Mutating a nanobody against a Bifidobacterium toxin, trial by trial

The target is Toxin, a protein from Bifidobacterium; the sequence shown may be one domain of it.

Target sequence: MRFAPSAFRHGYTRQEAIYAIAHSVGDDQQGDDPEVRIYVGHPRAGSLDDDWLEVGCRERTHEVVIFHVMRLSDNWSYLLCQDREEKS

Starting nanobody, with residues numbered from 1 along the chain as shown, like the target's: QVQLVEYGGGSVQAGGYLRLSCVASGSISSLKFMGWYRQAPGKERELVASIESDGTIGYADSVKGRFTISRDNAKNTVYLQMNSLKPEDTAVYYCAAEADGYGDDDYWGQGTQVTVSS

Folding the sequences together gives this model.
Amino acid sequence: MRFAPSAFRHGYTRQEAIYAIAHSVGDDQQGDDPEVRIYVGHPRAGSLDDDWLEVGCRERTHEVVIFHVMRLSDNWSYLLCQDREEKS
Amino acid sequence: QVQLVEYGGGSVQAGGYLRLSCVASGSISSLKFMGWYRQAPGKERELVASIESDGTIGYADSVKGRFTISRDNAKNTVYLQMNSLKPEDTAVYYCAAEADGYGDDDYWGQGTQVTVSS
Repeated sequence: MRFAPSAFRHGYTRQEAIYAIAHSVGDDQQGDDPEVRIYVGHPRAGSLDDDWLEVGCRERTHEVVIFHVMRLSDNWSYLLCQDREEKS
Repeated sequence: QVQLVEYGGGSVQAGGYLRLSCVASGSISSLKFMGWYRQAPGKERELVASIESDGTIGYADSVKGRFTISRDNAKNTVYLQMNSLKPEDTAVYYCAAEADGYGDDDYWGQGTQVTVSS
């Protein structure tokens, strides 16, 4: 797993991004690019209920590149609900 | 493909100055994002200064007012002027760039050591 320079733009750590992916509550493809996914999750164990990150990854056969880590935006907030329904 | 090489690292006394250069093997005018990062032993790599294709410049709070990022497209070079250096600025400094910011084309230099003695 590799971090692109842009992953550090908003001051989140690598550990916060990794935790959010590993314990994500939802994920979806970004647009029409099958390699690009957005994950939504908390930055750490014990996070406040509303403390959500969105994490952007390019997922290739041989590598995963994290290129985007920021506070959850309205564009991806549907992942808080949709993923729970899919699991049921 | 772009290759990045850092120059200008070295040892200085606290209160001194250094200027780092990052020379690219290809045109930097098409790159969306370029920046300087640093990593001290046992610590996370952190963004120090950034410059985007639209002219937006950002700095870490710890370096604001002391460091200045600039670019020279004709020389394919990005600079970091570091003034009023402190021992806590000691780190390996890396140049980095991205073509589009979606993890497709990103580049890191090998790094240059900066050591600030009290």

The structures and the binding outcomes described here are all computed estimates of how good each interface looks, and no experiment stands behind them.

1. The G101F, D104K variant should bind the target more tightly than the running best, which at this point was the starting design, so both mutations were carried forward. Both residues sit in CDR3, the nanobody's third binding loop. Gly101 had only grazed the target's Ser6 and Phe67, whereas Phe101 was modelled lying against Arg9. Asp104 had rested on the target's Arg58 and formed a salt bridge with Arg60; Lys104 kept the first contact and gave up the second. The binder's Glu44, in the framework, also gained contact with the target's Phe8. The larger surface of phenylalanine may have helped, but the two mutations came together, so neither can be credited alone.

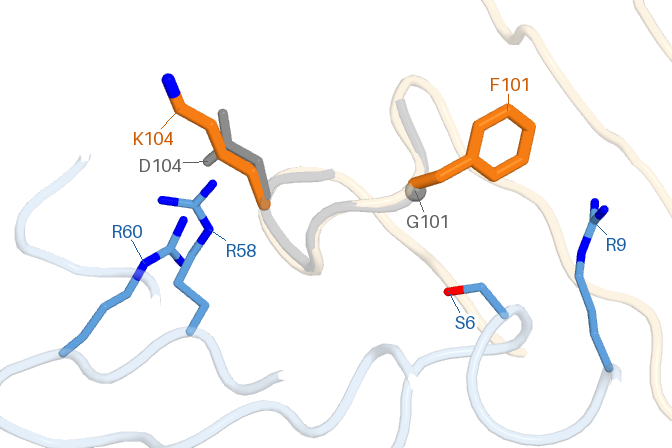
Close-up of G101F and D104K with the target's Ser6, Arg9, Arg58 and Arg60; the old side chains are gray, the new ones orange and the target's residues blue. These views use one predicted model apiece and draw its polar contacts as dashes; only those that persist from model to model count as bonds in the text.

2. If the binder undergoes K104Y, its complex with the target is predicted to form far less readily. The running best kept Lys104. This CDR3 lysine had lain along the target's Arg58. With tyrosine in its place, the model did not settle on a position it could trust, so there are no new contacts to compare. Tyrosine is bulky and carries no charge, and the loss of lysine's positive charge may have mattered, though the structure cannot confirm it.

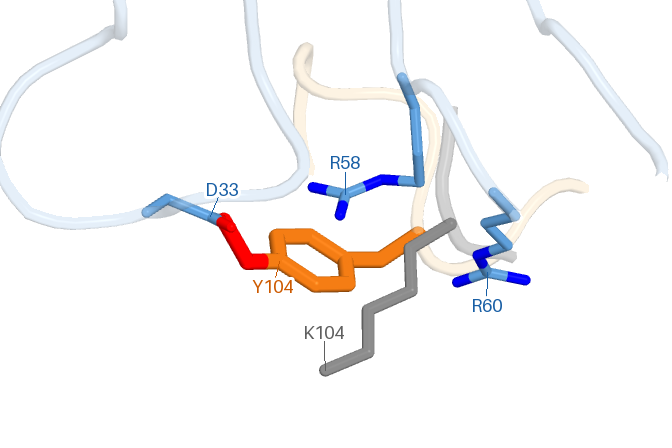
Close-up of K104Y with the target's Asp33, Arg58 and Arg60.

3. For the log: G103Q with K104W, set against the running best, was predicted far worse, and neither mutation was kept. Gly103, next to Lys104 in CDR3, had made only marginal contact with the target's Arg2, Ala4, Arg58, Val65 and Phe67. Lys104 had rested on Arg58. Neither new side chain was placed reliably. Both are much larger than glycine, and crowding in this part of the loop is a possible cause, but the trial cannot say which mutation did the harm.

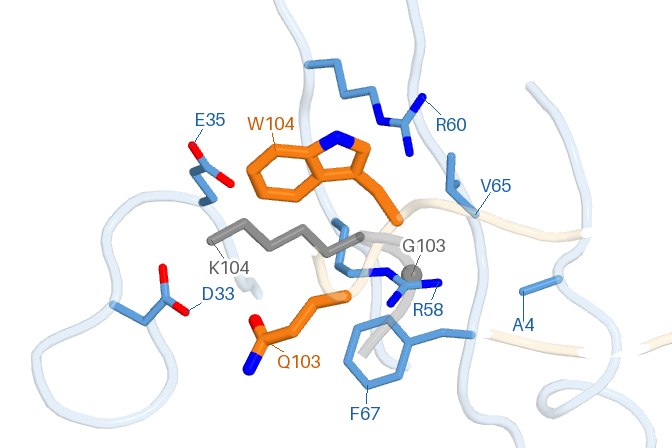
Close-up of G103Q and K104W with the target's Ala4, Asp33, Glu35, Arg58, Arg60, Val65 and Phe67.

4. The predicted interface for Y102F against the target was likely worse than that of the running best, so Tyr102 stayed. In CDR3, Tyr102 had packed against the target's Phe67, while its backbone hydrogen-bonded to Arg58. Phe102 kept both contacts and added one with Gln30. Elsewhere, the binder's Glu44 lost its contact with the target's Arg14. The mutation removes only tyrosine's hydroxyl group, so that polar group may be worth keeping, although no hydrogen bond from it was seen.

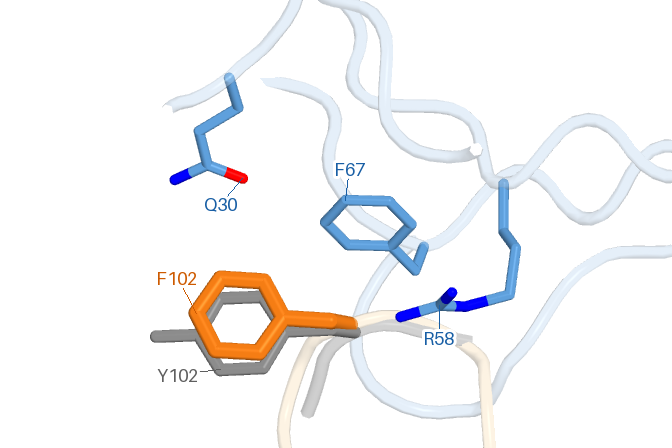
Close-up of Y102F with the target's Gln30, Arg58 and Phe67.

5. Engineered into the running best, E98D and G103A together were predicted to loosen binding to the target, and both were dropped. Glu98, in CDR3, had packed against Pro5 and Ser6 of the target and hydrogen-bonded to Ser6. Asp98 did all of this and also bonded to Ser6's backbone. Ala103 replaced glycine's glancing contacts with firmer ones to Val65 and Phe67, plus a hydrogen bond from its own backbone to Arg60. The binder's Phe33 and Leu47 gained contacts too, but Glu44 lost its contacts with the target's Phe8, Thr13 and Arg14. That loss may have outweighed the gains; which mutation caused it is unknown.

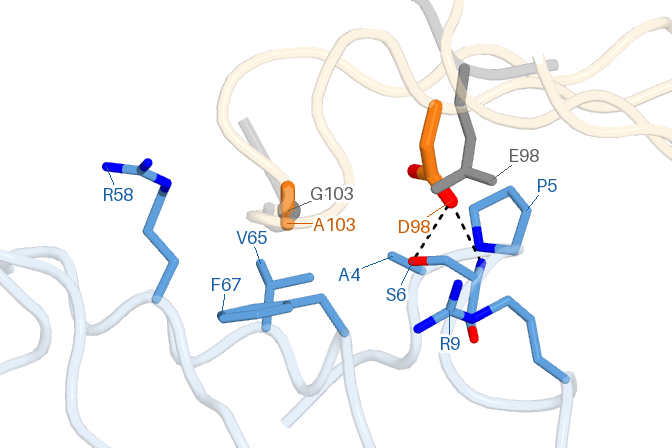
Close-up of E98D and G103A with the target's Ala4, Pro5, Ser6, Arg9, Arg58, Val65 and Phe67.

6. Binding with Y102L was predicted to worsen, and the running best again kept Tyr102. Leucine preserved what tyrosine had done here: it lay against the target's Phe67, and its backbone hydrogen-bonded to Arg58. The listed contacts therefore do not account for the result. Leucine has neither an aromatic ring nor a hydroxyl group, and since Y102F, which kept the ring, was also predicted to be worse, the hydroxyl may be part of what is missed.

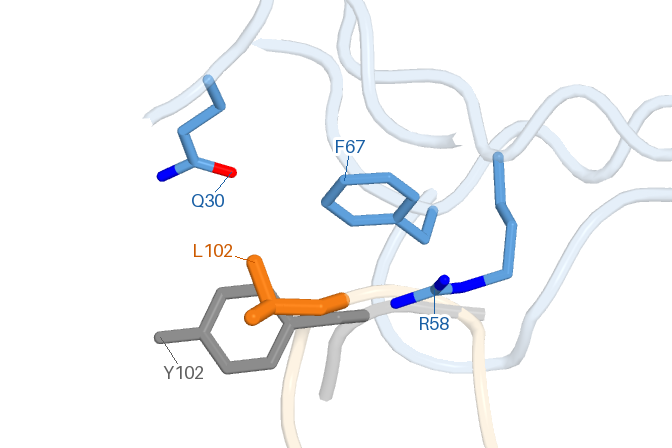
Close-up of Y102L with the target's Gln30, Arg58 and Phe67.

7. The F101H, G103S variant should bind the target far less tightly than the running best, so neither mutation was carried forward. Before the change, Phe101 lay against the target's Arg9, and Gly103 brushed past Arg2, Ala4, Arg58, Val65 and Phe67. Afterwards the model gave no dependable position for either new residue. Both replacements are more polar than the residues they displaced, which may suit this part of the loop poorly, but their separate effects cannot be told apart.

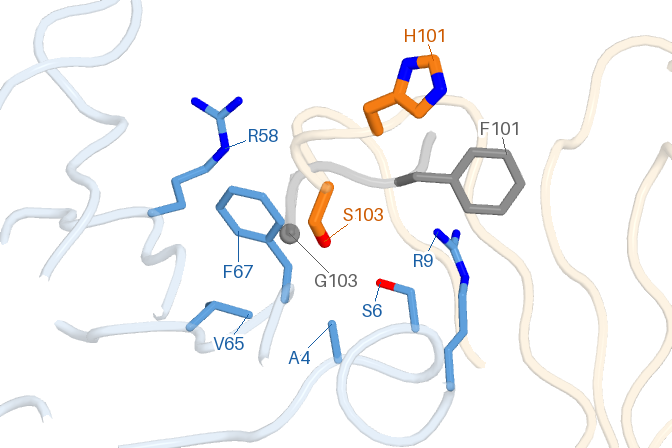
Close-up of F101H and G103S with the target's Ala4, Ser6, Arg9, Arg58, Val65 and Phe67.

8. If the binder undergoes D106S, its complex with the target is predicted to form more readily, and Ser106 entered the running best. Asp106, near the end of CDR3, had formed a salt bridge with the target's Arg2 and packed against Ala4 and Pro5. Ser106 exchanged the salt bridge for a hydrogen bond to Arg2 and kept only the contact with Ala4. By count of contacts this looks like a loss, so the contacts do not explain the gain. Serine's smaller size may simply fit better beside Ala4. As a single mutation, this one can be credited with the predicted improvement.

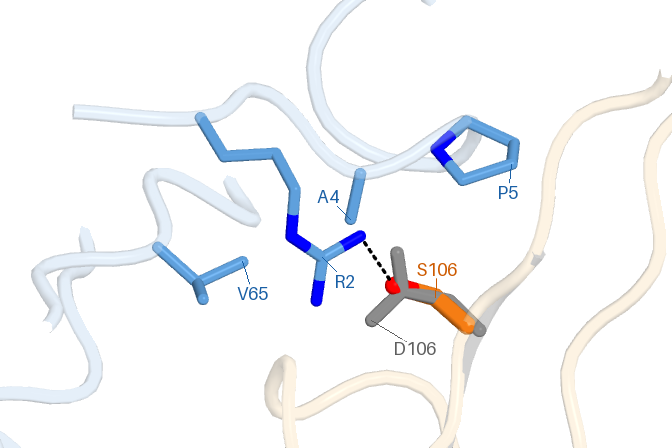
Close-up of D106S with the target's Arg2, Ala4, Pro5 and Val65.

9. For the log: F101Y with S106D, set against the running best, was predicted far worse, and both were discarded. In the current model Phe101 only skimmed the target's Ser6 and Phe67, while Tyr101 lay against Arg9. Asp106 recovered the salt bridge with Arg2 and the contacts with Ala4 and Pro5. The binder's Tyr102 lost its contact with Gln30. Trial 8 had already favored serine over aspartate at position 106, so undoing that step probably accounts for part of the loss. Whether Tyr101 added to it is unresolved.

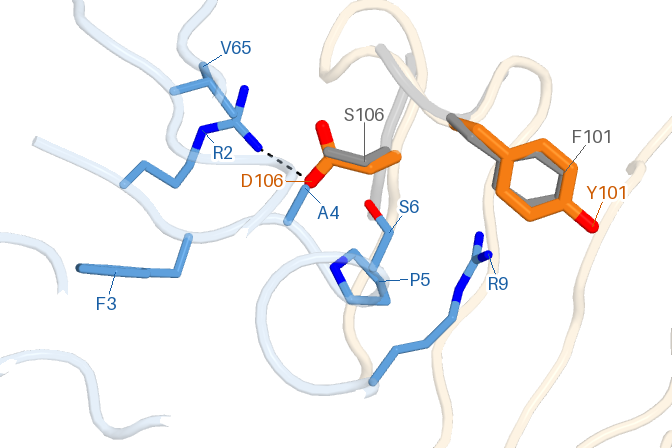
Close-up of F101Y and S106D with the target's Arg2, Phe3, Ala4, Pro5, Ser6, Arg9 and Val65.

10. The predicted interface for A96V with S106M was likely far worse than that of the running best, which stayed unchanged. Ala96, in CDR3, packed against the target's Pro5, and Val96 did the same. Met106 lost serine's hydrogen bond to Arg2 but reached Ala4, Pro5 and Val65. The binder's Phe33 gained contacts with Pro5 and Ser6, while Glu44 gained a hydrogen bond to Gln15 and lost its contacts with Phe8, Thr13 and Arg14. Both new side chains are larger than the old ones, so crowding may be involved, but the blame cannot be divided between them.

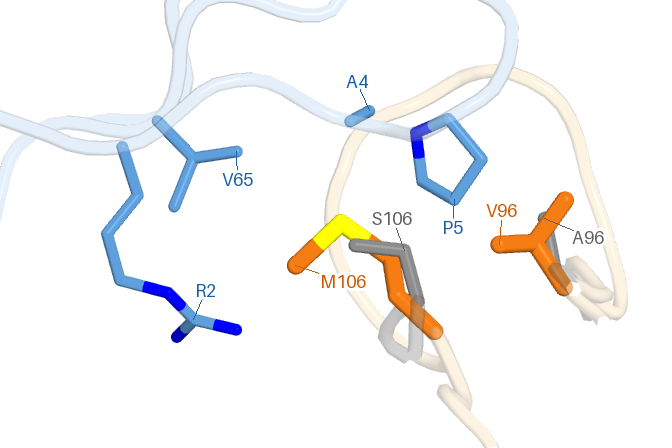
Close-up of A96V and S106M with the target's Arg2, Ala4, Pro5 and Val65.

11. Engineered into the running best, F101Y and K104Y together were predicted to loosen binding to the target greatly, and neither was kept. Tyr101 made the same fleeting contacts with the target's Ser6 and Phe67 as Phe101 had. Tyr104 lay against both Arg58 and Arg60 and hydrogen-bonded to Arg60, which is more than lysine had managed. The contacts therefore point the wrong way. K104Y alone had also been predicted far worse in trial 2, so the loss of lysine is a likely contributor.

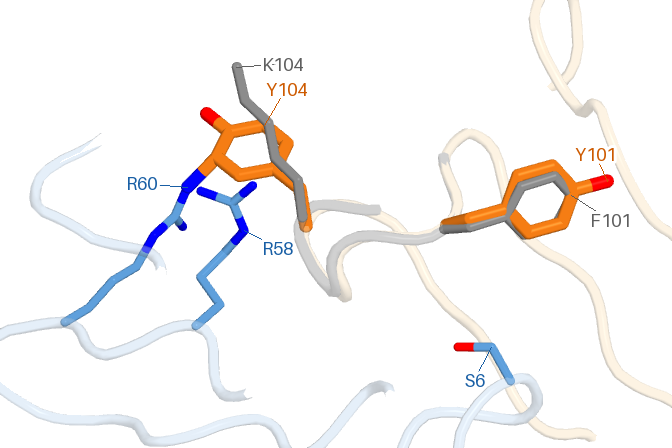
Close-up of F101Y and K104Y with the target's Ser6, Arg58 and Arg60.

12. Binding with F101G was predicted to worsen, so Phe101 stayed in the running best. This put back the glycine of the starting design, now beside Lys104 and Ser106. Phenylalanine and glycine were both modelled as just grazing the target's Ser6 and Phe67, so the contacts do not separate them. Losing the large hydrophobic side chain may still carry a cost. Because nothing else changed, this trial does show that phenylalanine is favored over glycine here.

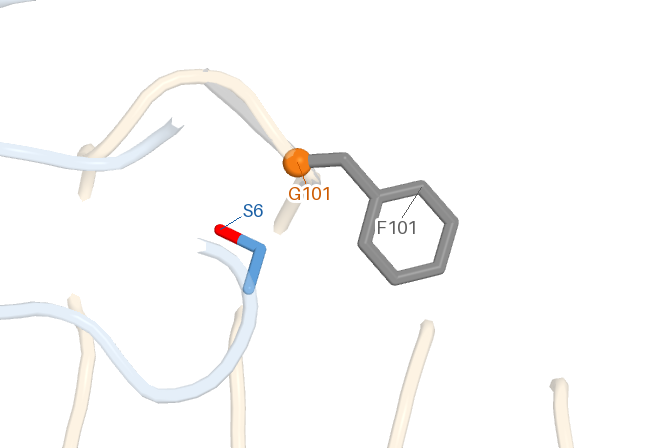
Close-up of F101G with the target's Ser6.

13. The F33H variant should bind the target more tightly than the running best, and His33 was carried forward. Position 33 lies in CDR1, the first binding loop. In the running best, Phe33 had no lasting contact with the target, and His33 had none either. The changes were in the framework: the binder's Gln39 gained a hydrogen bond to the target's Arg14, while Tyr37 lost one from its side chain to the backbone of Pro5. That exchange does not clearly explain the gain. Histidine is more polar than phenylalanine, which may suit a position with no steady partner.

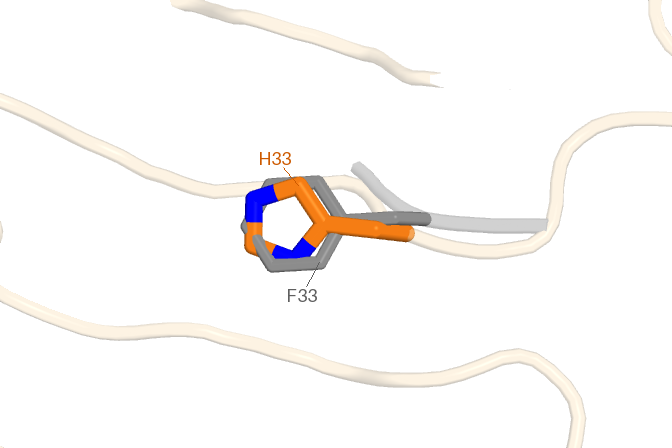
Close-up of F33H, with no target residue near enough to be drawn.

14. If the binder undergoes E98H, its complex with the target is predicted to form far less readily, and Glu98 was retained. Glu98 had packed against the target's Pro5 and Ser6, and its side chain had hydrogen-bonded to both the side chain and the backbone of Ser6. The model could not place His98 with any certainty, so its contacts are unknown. Histidine's bulkier ring may fit badly here, but that is only a guess.

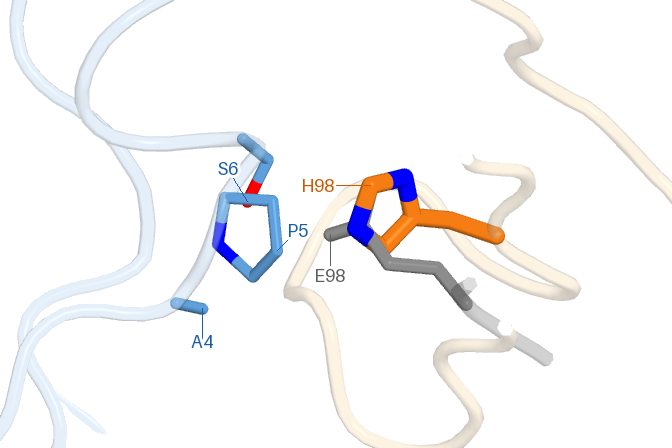
Close-up of E98H with the target's Ala4, Pro5 and Ser6.

15. For the log: E98M, set against the running best, was predicted about equivalent, so the running best was left as it was, with Glu98. Met98 still packed against the target's Pro5 and Ser6 but made neither of glutamate's hydrogen bonds to Ser6. The binder's Gln39 also lost its hydrogen bond to Arg14. That these losses cost nothing overall suggests that packing against Pro5 and Ser6 matters more at this position than charge or hydrogen bonding.

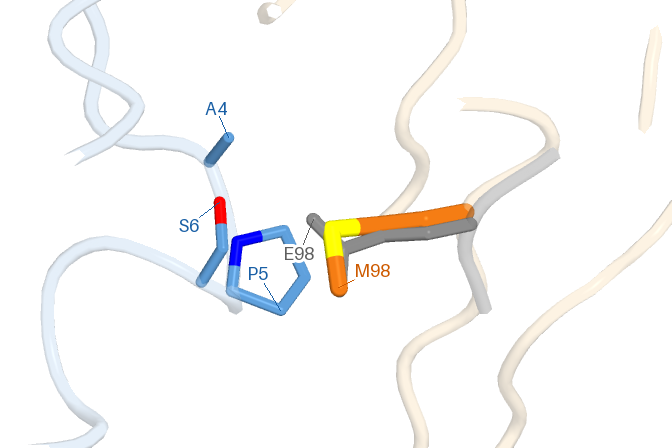
Close-up of E98M with the target's Ala4, Pro5 and Ser6.

16. The predicted interface for K104E against the target was likely worse than that of the running best, so Lys104 stayed. Lysine had rested on the target's Arg58. Glutamate did too, and it formed salt bridges with both Arg58 and Arg60. It also brought its negative charge close to the target's Glu35, which is negative as well. Repulsion there may have outweighed the new attractions, and a positive lysine would avoid it.

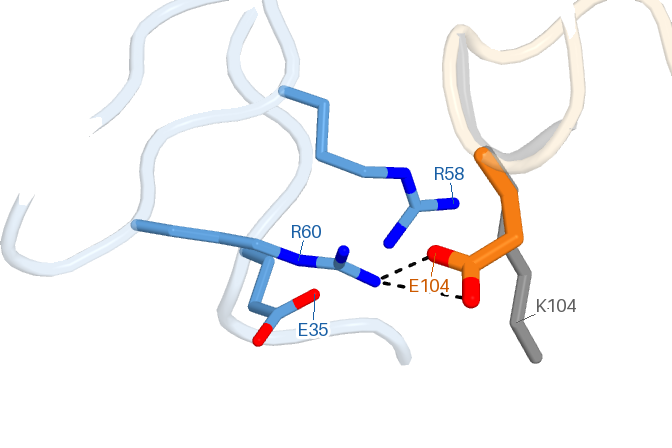
Close-up of K104E with the target's Glu35, Arg58 and Arg60.

17. Engineered into the running best, S106N and Y107K together were predicted to loosen binding to the target greatly, and both were dropped. Ser106 now touched only the target's Ala4; Asn106 touched Ala4 and Pro5. At the neighboring CDR3 position, Tyr107 and Lys107 alike made only slight contact with Pro5. Farther off, Gln39 lost its hydrogen bond to Arg14, and Glu44 lost one to Arg14's backbone. Weaker anchoring at Arg14 may be part of the reason, but neither mutation can be singled out.

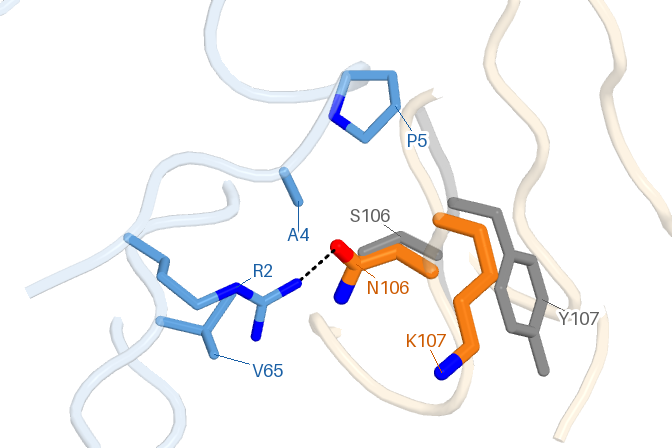
Close-up of S106N and Y107K with the target's Arg2, Ala4, Pro5 and Val65.

18. Binding with G103D and S106T was predicted to worsen greatly, and the running best stood. Gly103 had skimmed the target's Arg58, Val65 and Phe67, and Ser106 had packed against Ala4. Neither replacement was modelled in a position that could be relied on. Aspartate would bring a negative charge near the hydrophobic Val65 and Phe67, a possible drawback, but the two mutations were not tested apart.

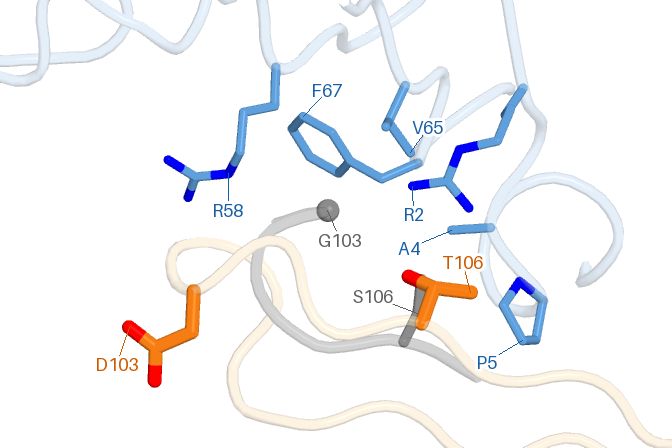
Close-up of G103D and S106T with the target's Ala4, Pro5, Arg2, Arg58, Val65 and Phe67.

The best design overall is therefore the one that emerged from trial 13. It differs from the start by F33H, G101F, D104K and D106S, and it is predicted to bind the target far more tightly than the starting design did.

Final design: QVQLVEYGGGSVQAGGYLRLSCVASGSISSLKHMGWYRQAPGKERELVASIESDGTIGYADSVKGRFTISRDNAKNTVYLQMNSLKPEDTAVYYCAAEADFYGKDSYWGQGTQVTVSS

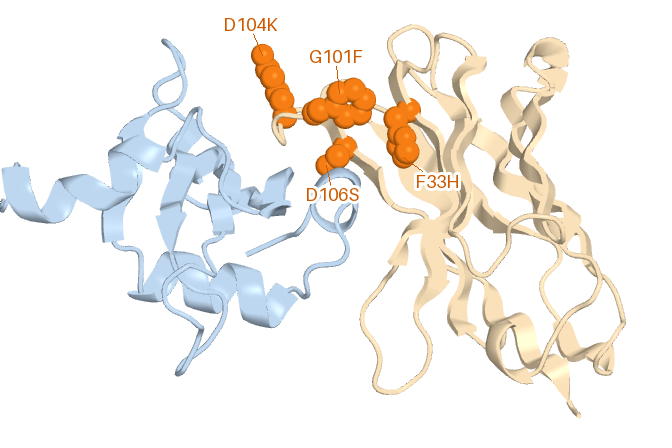
The whole final complex, with the target pale blue, the binder pale orange and the side chains that differ from the start shown as orange spheres.

What this target wants from a binder, as far as the predictions go, is a closely fitted CDR3 supported by the framework. At position 104 they favor lysine, which lies along the target's Arg58. Tyrosine and glutamate both did worse there despite making more contacts in some models, so adding partners for Arg58 and Arg60 is not a reliable route to improvement. At position 102 they favor tyrosine, set against Phe67 and Gln30, over phenylalanine or leucine. At position 101 they favor phenylalanine over glycine; tyrosine and histidine appeared only in losing pairs, so the case against them is weaker.

Position 106 favors a small serine beside Ala4 over aspartate, even at the price of a salt bridge with Arg2. Methionine, asparagine and threonine also fared badly there, though always with a second mutation. Position 98 needs a side chain that packs against Pro5 and Ser6: glutamate and methionine were predicted to be about equal, and histidine is best avoided. Glycine at 103 looks worth keeping, since every pair that replaced it lost, but it was never changed alone. At position 33, histidine is favored over phenylalanine for reasons the contacts leave open.

The framework carries much of the rest. Tyr37 and Trp108 offer aromatic surface to Pro5, and Trp108 also reaches Ala4 and Phe8. Glu44 pairs its negative charge with Arg14, where Gln39 adds a hydrogen bond. None of these four was mutated, so keeping them is a cautious choice rather than a tested one. The broadest lesson is that a new salt bridge or a longer list of contacts did not dependably bring a better prediction; size and charge had to suit the particular spot.